Shaping a nanobody against ribosomal protein uS8

A leucine on a loop of the target, small ribosomal subunit protein uS8 from Caldicellulosiruptor bescii, lay ringed by side chains from the starting nanobody's CDR1 and CDR2. All structures and binding effects described here were computed, and none was measured.

Target sequence: MYVIDPIADMLTRIRNANNARHEIVDIPASKMKKAIAQILLEEGFIKDYEIIDDGKNGIIRIRLKYGPNKERAITGLKRISKPGRRVYAGKDELPRVLGGLGIAIISTSKGIMTDKKARKEGVGGEVLCYVW

Starting nanobody: QVQLVESGGGLVQAGGSLRLSCAASGFTLKNYFMYWYRQAPGKEREWVAAIRSSLLITRYADSVKGRFTISRDNAKNTVYLQMNSLKPEDTAVYYCNVAEGRGFEIIKQYWGQGTQVTVSA

A model of the two together, with the target as the first chain:
Amino acid sequence: MYVIDPIADMLTRIRNANNARHEIVDIPASKMKKAIAQILLEEGFIKDYEIIDDGKNGIIRIRLKYGPNKERAITGLKRISKPGRRVYAGKDELPRVLGGLGIAIISTSKGIMTDKKARKEGVGGEVLCYVW
Amino acid sequence: QVQLVESGGGLVQAGGSLRLSCAASGFTLKNYFMYWYRQAPGKEREWVAAIRSSLLITRYADSVKGRFTISRDNAKNTVYLQMNSLKPEDTAVYYCNVAEGRGFEIIKQYWGQGTQVTVSA
């Protein structure tokens, strides 16, 4: 199956599962999606993830994070740069999401990273998405 | 009307600890994002730590990570900043900031008056 925007597909799968309060969401793996999942883990938005070998490109299995009252750790996700309408930010124009409580995920020459790390590294790049 | 009152600042030796408090009135902390900022003499105000209403997400500036802990007590409508292993470069006026968000944007902010923290060598 061809997916026009694989990142938007990932974000939609996470959003739907998160809104339904599912414990797990499975996402067709890719190098970029694995990098995004790792950032979500490091930034505290998900409990964990693992790669399931399906004999092909693999599956990213994300374990979603909730509080005692089913409060969602992820309250929103937004695709920013899209195929056909790319969005870039220079090192001095990097976005800040909810004063730093959210993140922007940036594709830079030094790899895929958060807005905070991109500022520290002194690089800009393509603004892939916001997560909050 | 929203009111924020910081307390707990003071003079401490390097390596010591302080706990700052920010008592809020006129709203329920459960519905707001809470931040600590600081401003050293002659420098711009800088972000230090943040905590979401849900307690699931906390954030720290690299310079304080591992040493400072933000927390909140919703029953007391209060947010805290526990500061351990203090260094002279932590000397600043510390400000409590409360924000209301809509989606990924901050739409309203409130500031406290600040509390002085001085760390002697």
């Amino acid at each position: 199956m061809y997916v026009i925007d694989p990142i938007a597909d990932m974000l939609t799968r996470i959003r739907n599962a998160n809104n339904a309060r599912h414990e797990i969401v499975d996402i067709p793996a890719s190098k970029m999606k694995k990098a995004i999942a790792q950032i979500l883990l490091e930034e505290g938005f998900i409990k964990d993830y693992e790669i399931i070998d399906d004999g092909k490109n693999g599956i990213i299995r994300i374990r979603l994070k909730y509080g005692p009252n089913k409060e969602r750790a992820i309250t929103g996700l937004k695709r920013i740069s899209k195929p056909g309408r790319r969005v870039y930010a220079g090192k001095d124009e990097l976005p800040r999401v909810l004063g730093g409580l959210g993140i922007a995920i940036i594709s830079t020459s030094k790899g895929i990273m958060t807005d905070k790390k991109a500022r520290k590294e002194g690089v800009g790049g393509e603004v892939l998405c916001y997560v909050w | 009307q929203v009111q924020l009152v910081e307390s707990g600042g003071g003079l401490v030796q390097a390596g010591g600890s302080l706990r700052l408090s920010c008592a809020a009135s006129g709203f329920t902390l459960k519905n707001y994002f809470m931040y600590w900022y600081r401003q050293a003499p002659g420098k711009e105000r800088e972000w230090v730590a943040a905590i979401r209403s849900s307690l699931l997400i906390t954030r720290y500036a690299d310079s304080v990570k591992g040493r400072f802990t933000i927390s909140r007590d919703n029953a007391k409508n209060t947010v805290y900043l526990q500061m351990n292993s203090l260094k002279p470069e932590d000397t600043a006026v510390y400000y409590c900031n409360v924000a209301e968000g809509r989606g990924f944007e901050i739409i309203k902010q409130y500031w406290g008056q600040g509390t002085q923290v001085t760390v002697s060598a």

Numbering runs sequentially along each chain, not by an antibody scheme, making that leucine target L101. Each design altered the incumbent, the best nanobody so far.

The first design swapped F to V at position 33, A to W at 50 and L to H at 56. F33 had touched target L98 and L101, A50 target L101, and L56 target Y66, G67, E71 and A73. With these swaps, predicted binding weakened greatly. No reliable pose emerged; tryptophan may have crowded target L101, but no swap was isolated.

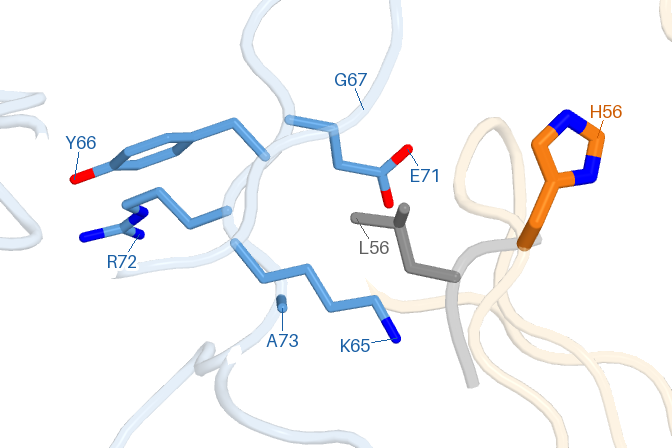
L to H at position 56 is shown near target Y66, E71 and A73, with the old side chain gray, the new orange and target residues blue. Dashes in these pictures mark polar contacts in a single prediction; only those that persist from model to model count as bonds in the text.

The second design swapped R to N at position 52 and S to N at 54. R52 had hydrogen-bonded to target T75 and the A73 backbone, while S54 rested against target E71. Modelled engagement improved, and this became the incumbent. N52 now leaned on target L101, N54 bonded to the target R72 backbone, and binder R59 gained a bond to the target L101 backbone. Compact amides, able both to pack and to hydrogen-bond, probably suited these loops.

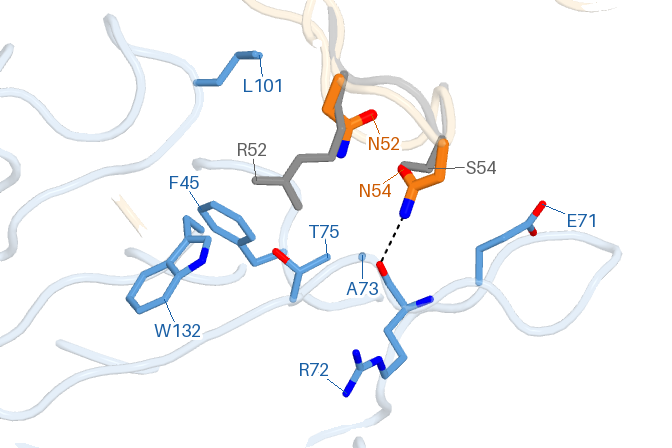
R to N at position 52 and S to N at 54 are shown with target E71, R72, T75 and L101.

The third design swapped N to L at position 52, beside target L101, and F to Y at 104. F104 had packed against target K78, Y130 and W132 and bonded backbone to backbone with target L98. According to the model, binding decreased, and the incumbent stayed. Those contacts survived, and Y104 added a hydrogen bond to target K78, but binder N54 shifted from target E71 toward A73. Leucine may have disturbed CDR2.

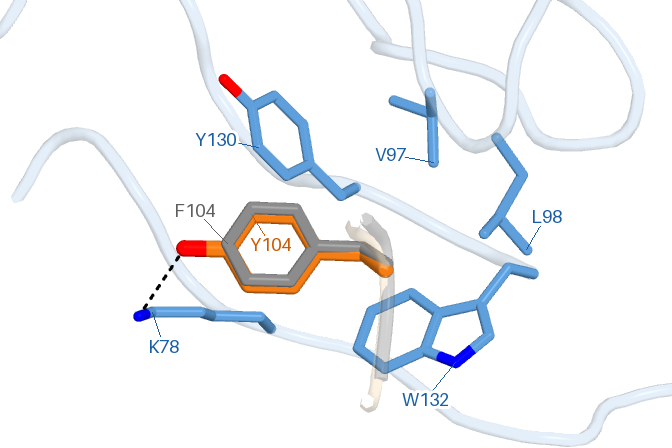
F to Y at position 104 is shown with target K78, L98, Y130 and W132.

The fourth design swapped Y to M at position 35, N to M at 52 and L to A at 56. Y35 had bonded to the target L98 backbone and touched target G99 and L101; N52 met target L101, and L56 the loop around target G67. The changes seemed to hurt predicted binding badly. M35 lacked the bond, and M52 and A56 only grazed the target, suggesting losses in both polar anchoring and packing.

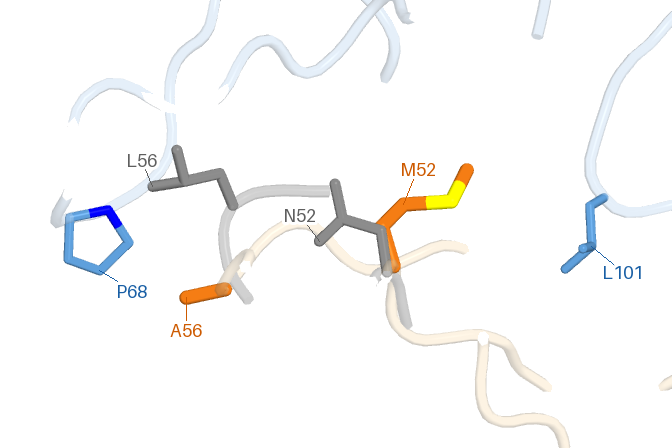
L to A at position 56 and N to M at 52 appear near target P68 and L101, with the old binder overlaid on the new pose.

The fifth design swapped F to Y at position 104, I to T at 107 and Q to R at 109. Only F104, against target K78, L98, Y130 and W132, had made steady contact. The predicted hold was tighter, and all three swaps were kept. Y104 preserved the ring's contacts, T107 made no lasting ones, and R109 brushed target G99, which hardly explained the gain.

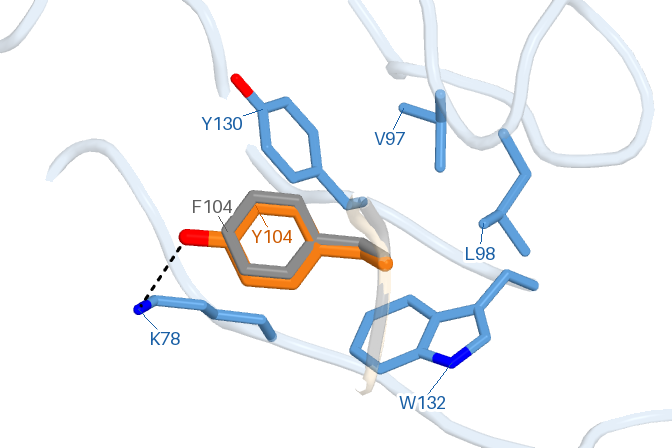
F to Y at position 104 appears beside target K78, Y130 and W132.

The sixth design swapped Y to A at position 32, N to L at 52 and N to S at 54. Y32 had no regular partner, N52 touched target L101, and N54 met target E71 and R72. The swaps weakened computed binding and were dropped. S54 lacked the bond to target R72, and binder Y60 and Y104 lost backbone bonds. Serine was perhaps too short, though leucine at 52 was again a suspect.

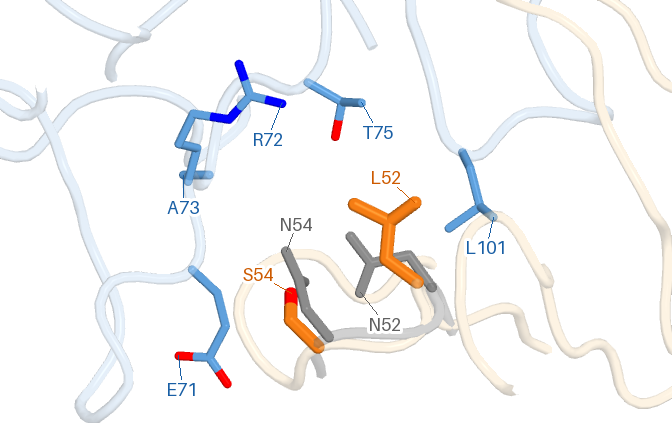
N to S at position 54 and N to L at 52 are shown with target E71, R72 and L101.

The seventh design swapped Y to R at position 35 and G to A at 103. Y35 had bonded to the target L98 backbone, and the G103 backbone to target W132. Once both were applied, predicted binding weakened. A103 kept its bond, whereas R35 scarcely reached target G99. A flexible, charged chain was probably a poor substitute for a ring beside the target's leucines.

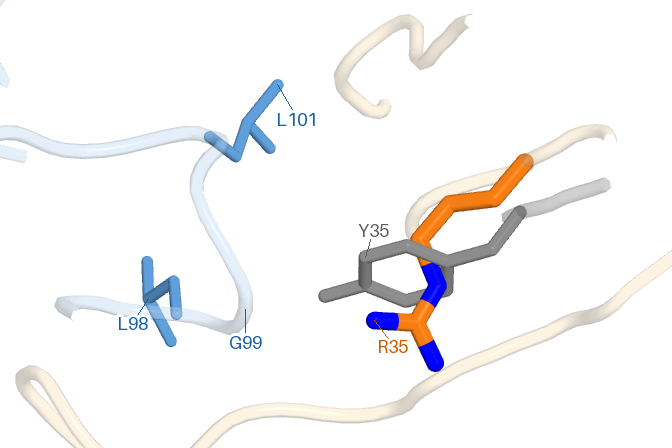
Y to R at position 35 is shown with target L98, G99 and L101.

The eighth design swapped I to L at position 57 and R to Y at 59. I57 had rested on target F45, while R59 formed a salt bridge with target E43 and bonded to the target backbone at E43, G100 and L101. Modelled engagement fell far below the incumbent's, and no dependable pose remained. Tyrosine cannot reproduce arginine's charge or fan of hydrogen bonds, a plausible cause, although L57 may have contributed.

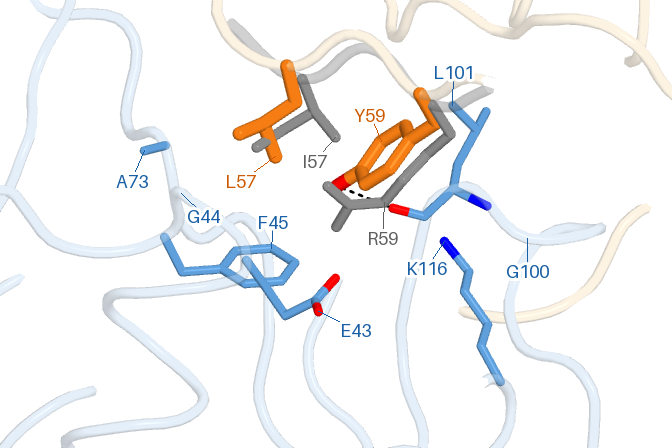
R to Y at position 59 and I to L at 57 are shown with target E43, F45, G100 and L101.

The ninth design swapped F to Y at position 33, S to P at 53 and K to Y at 108. F33 had covered target L98 and L101; the others lacked steady contacts. In the model, binding increased, and this became the incumbent. Y33 covered the same leucines, and neither P53 nor Y108 gained a partner. Proline may have stiffened CDR2, but the contacts revealed no cause.

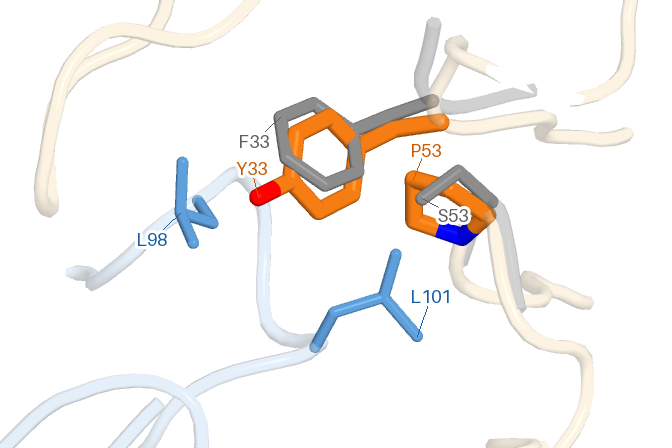
F to Y at position 33 and S to P at 53 are shown with target L98 and L101.

The tenth design swapped L to K at position 56, Y to D at 104 and I to V at 106. L56 had touched target G67, E71 and A73, the Y104 ring target K78, Y130 and W132, and I106 target L98. Predicted binding suffered greatly. K56 lost target E71, D104 held only target Y130, and V106 merely skimmed target L98 and G99. Reduced hydrophobic packing was the likely cost.

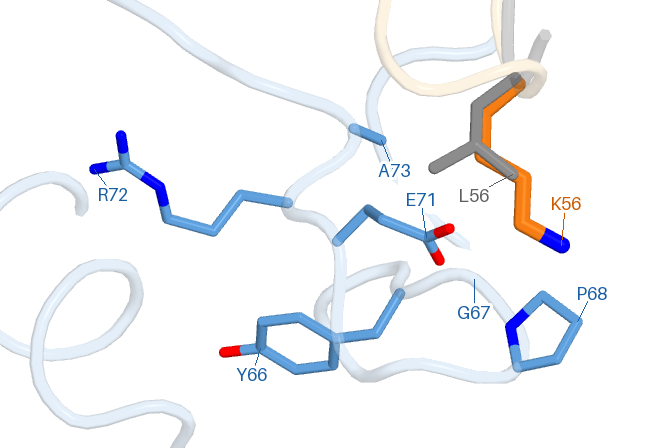
L to K at position 56 is shown with target Y66, G67, E71 and A73.

The eleventh design swapped L to I at position 29, N to S at 52 and E to I at 105. L29 had no stable contact, N52 lay against target L101, and E105 grazed target L98. The computed hold was far looser. The isoleucines changed no contacts of their own, but S52 hardly reached target L101, suggesting that serine was too small.

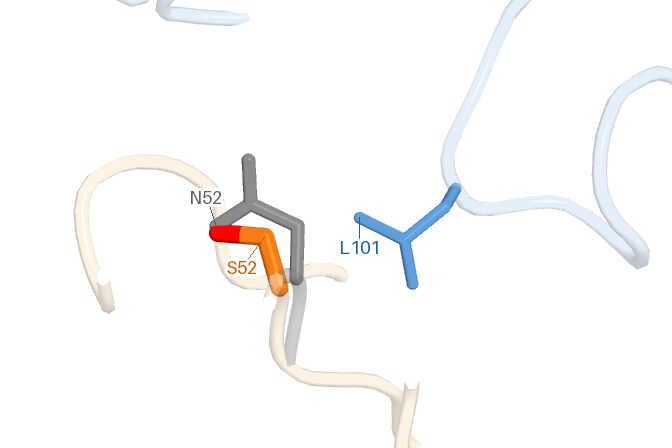
N to S at position 52 is shown beside target L101.

The twelfth design swapped K to R at position 30, Y to K at 32 and G to A at 101. Of these, only binder G101 had even brushed the target, at L98. The swaps left predicted binding about unchanged and were not kept. Their contacts stayed marginal, suggesting tolerant positions, although binder Y104 lost its backbone bond to target L98.

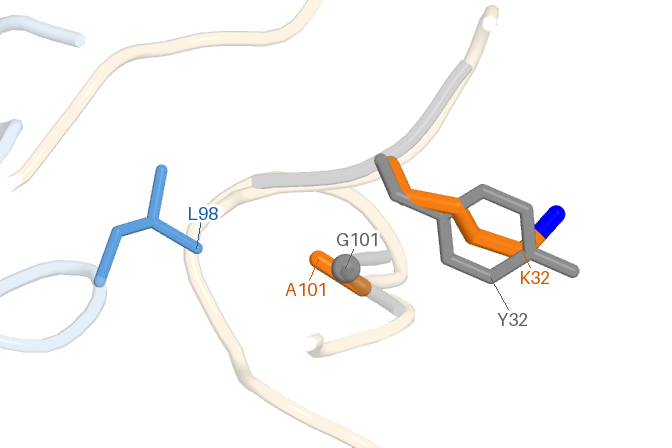
G to A at position 101 and Y to K at 32 are shown with target L98.

The thirteenth design swapped Y to L at position 33, L to T at 56 and Y to L at 104. Y33 had covered target L98 and L101, L56 target G67, E71 and A73, and Y104 the patch around target Y130. With these applied, modelled binding weakened sharply. L33 lost target L98, T56 lost target G67 and E71 despite a new backbone bond to target K65, and L104 lost target K78. The smaller side chains apparently covered too little surface.

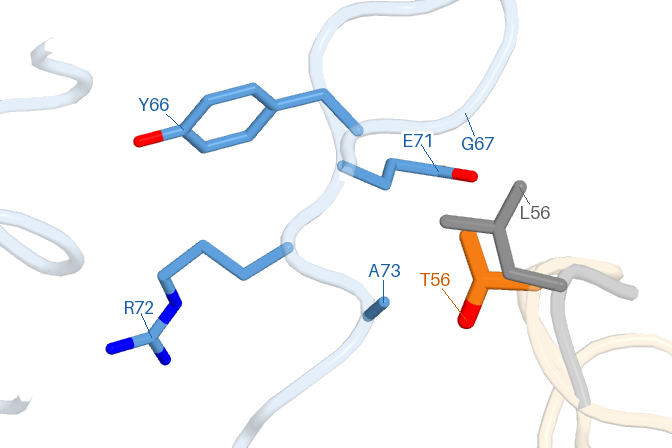
L to T at position 56 is shown with target G67, E71 and A73.

The fourteenth design swapped L to I at position 29, which lacked steady contact, and E to I at 105, which grazed target L98. Predicted engagement was reduced. Binder Y104 lost its backbone bond, but that had been tolerated before, so the cause was unclear. The eleventh design differed only by serine at 52 and fell further, supporting a role for N52.

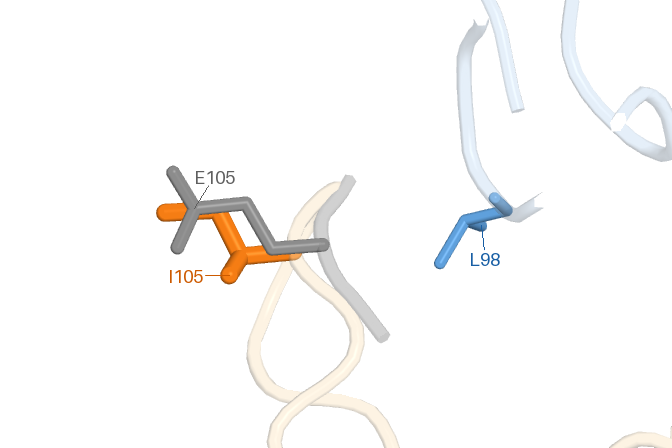
E to I at position 105 is shown beside target L98.

The fifteenth design swapped M to L at position 34, P to S at 53 and I to L at 57. Only I57 had a steady partner, target F45. According to the model, binding decreased greatly. L57 still met that ring, so the contacts gave no explanation; altered loop shape or internal packing was possible.

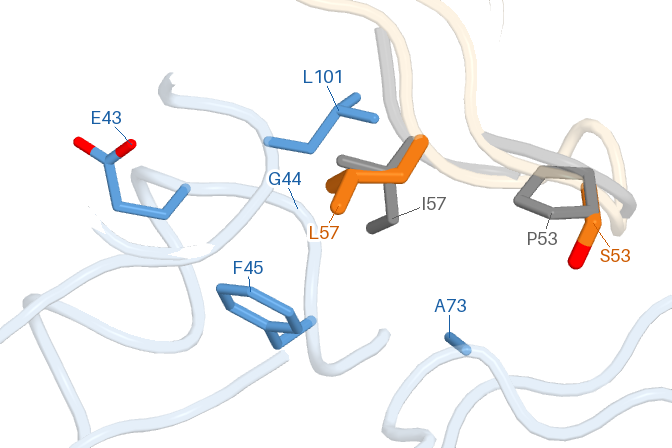
I to L at position 57 and P to S at 53 are shown with target G44, F45 and A73.

The sixteenth design swapped Y to K at position 32, G to A at 101 and E to I at 105. Y32 had no lasting contact, and the other two skimmed target L98. The changes seemed to do little to predicted binding, and the incumbent stayed. The light contacts persisted, though binder Y60 and Y104 lost backbone bonds. Tolerance of I105 here hinted that I29 had been the fourteenth design's liability.

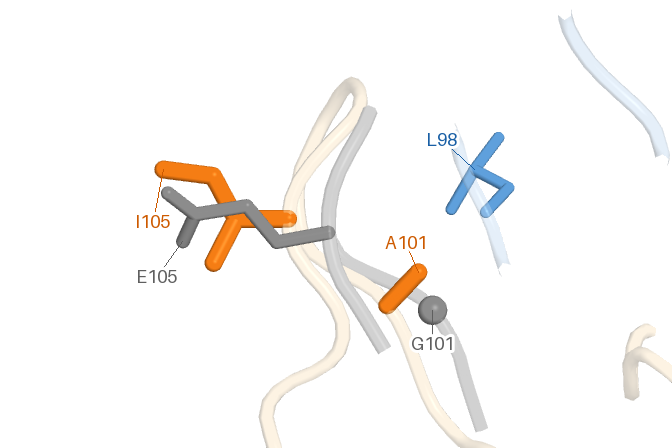
E to I at position 105 and G to A at 101 are shown with target L98.

The ninth design was best overall, with a confidently modelled interface and predicted binding far better than at the start. It carried N52 and N54 from the second design, Y104, T107 and R109 from the fifth, and its own Y33, P53 and Y108.

Final nanobody: QVQLVESGGGLVQAGGSLRLSCAASGFTLKNYYMYWYRQAPGKEREWVAAINPNLLITRYADSVKGRFTISRDNAKNTVYLQMNSLKPEDTAVYYCNVAEGRGYEITYRYWGQGTQVTVSA

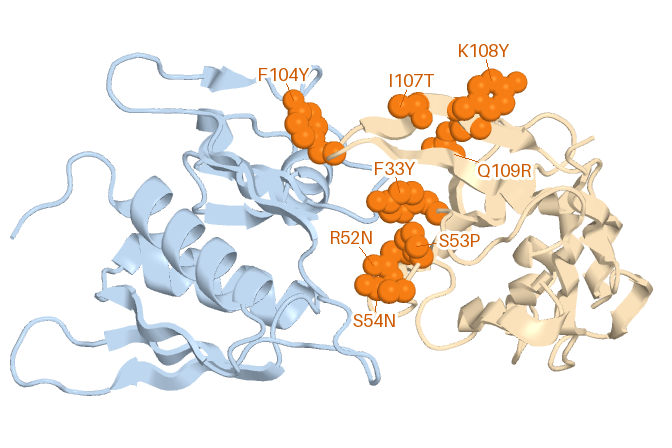
The final complex shows the target in pale blue and the binder in pale orange, with side chains that differ from the start as orange spheres.

The predictions favored a binder that enclosed target L98 and L101 with an aromatic ring at 33, a hydrogen-bonding tyrosine at 35, a small alanine at 50, asparagine at 52 and isoleucine at 106. Around that core, they favored N54 bonding to the target R72 backbone, L56 against target A73, I57 on target F45, and an aromatic ring at 104 against target K78, Y130 and W132. Complementary charges completed the interface, with binder R59 facing target E43 and binder D62 facing target K116 and K120, though position 62 was never varied.

The predictions disfavored shrinking the hydrophobic contact residues, introducing charge at 35, 56 or 104, replacing N52 or R59, and assuming that conservative swaps outside the interface were harmless. Because the swaps came in groups, most of these preferences remained inferences.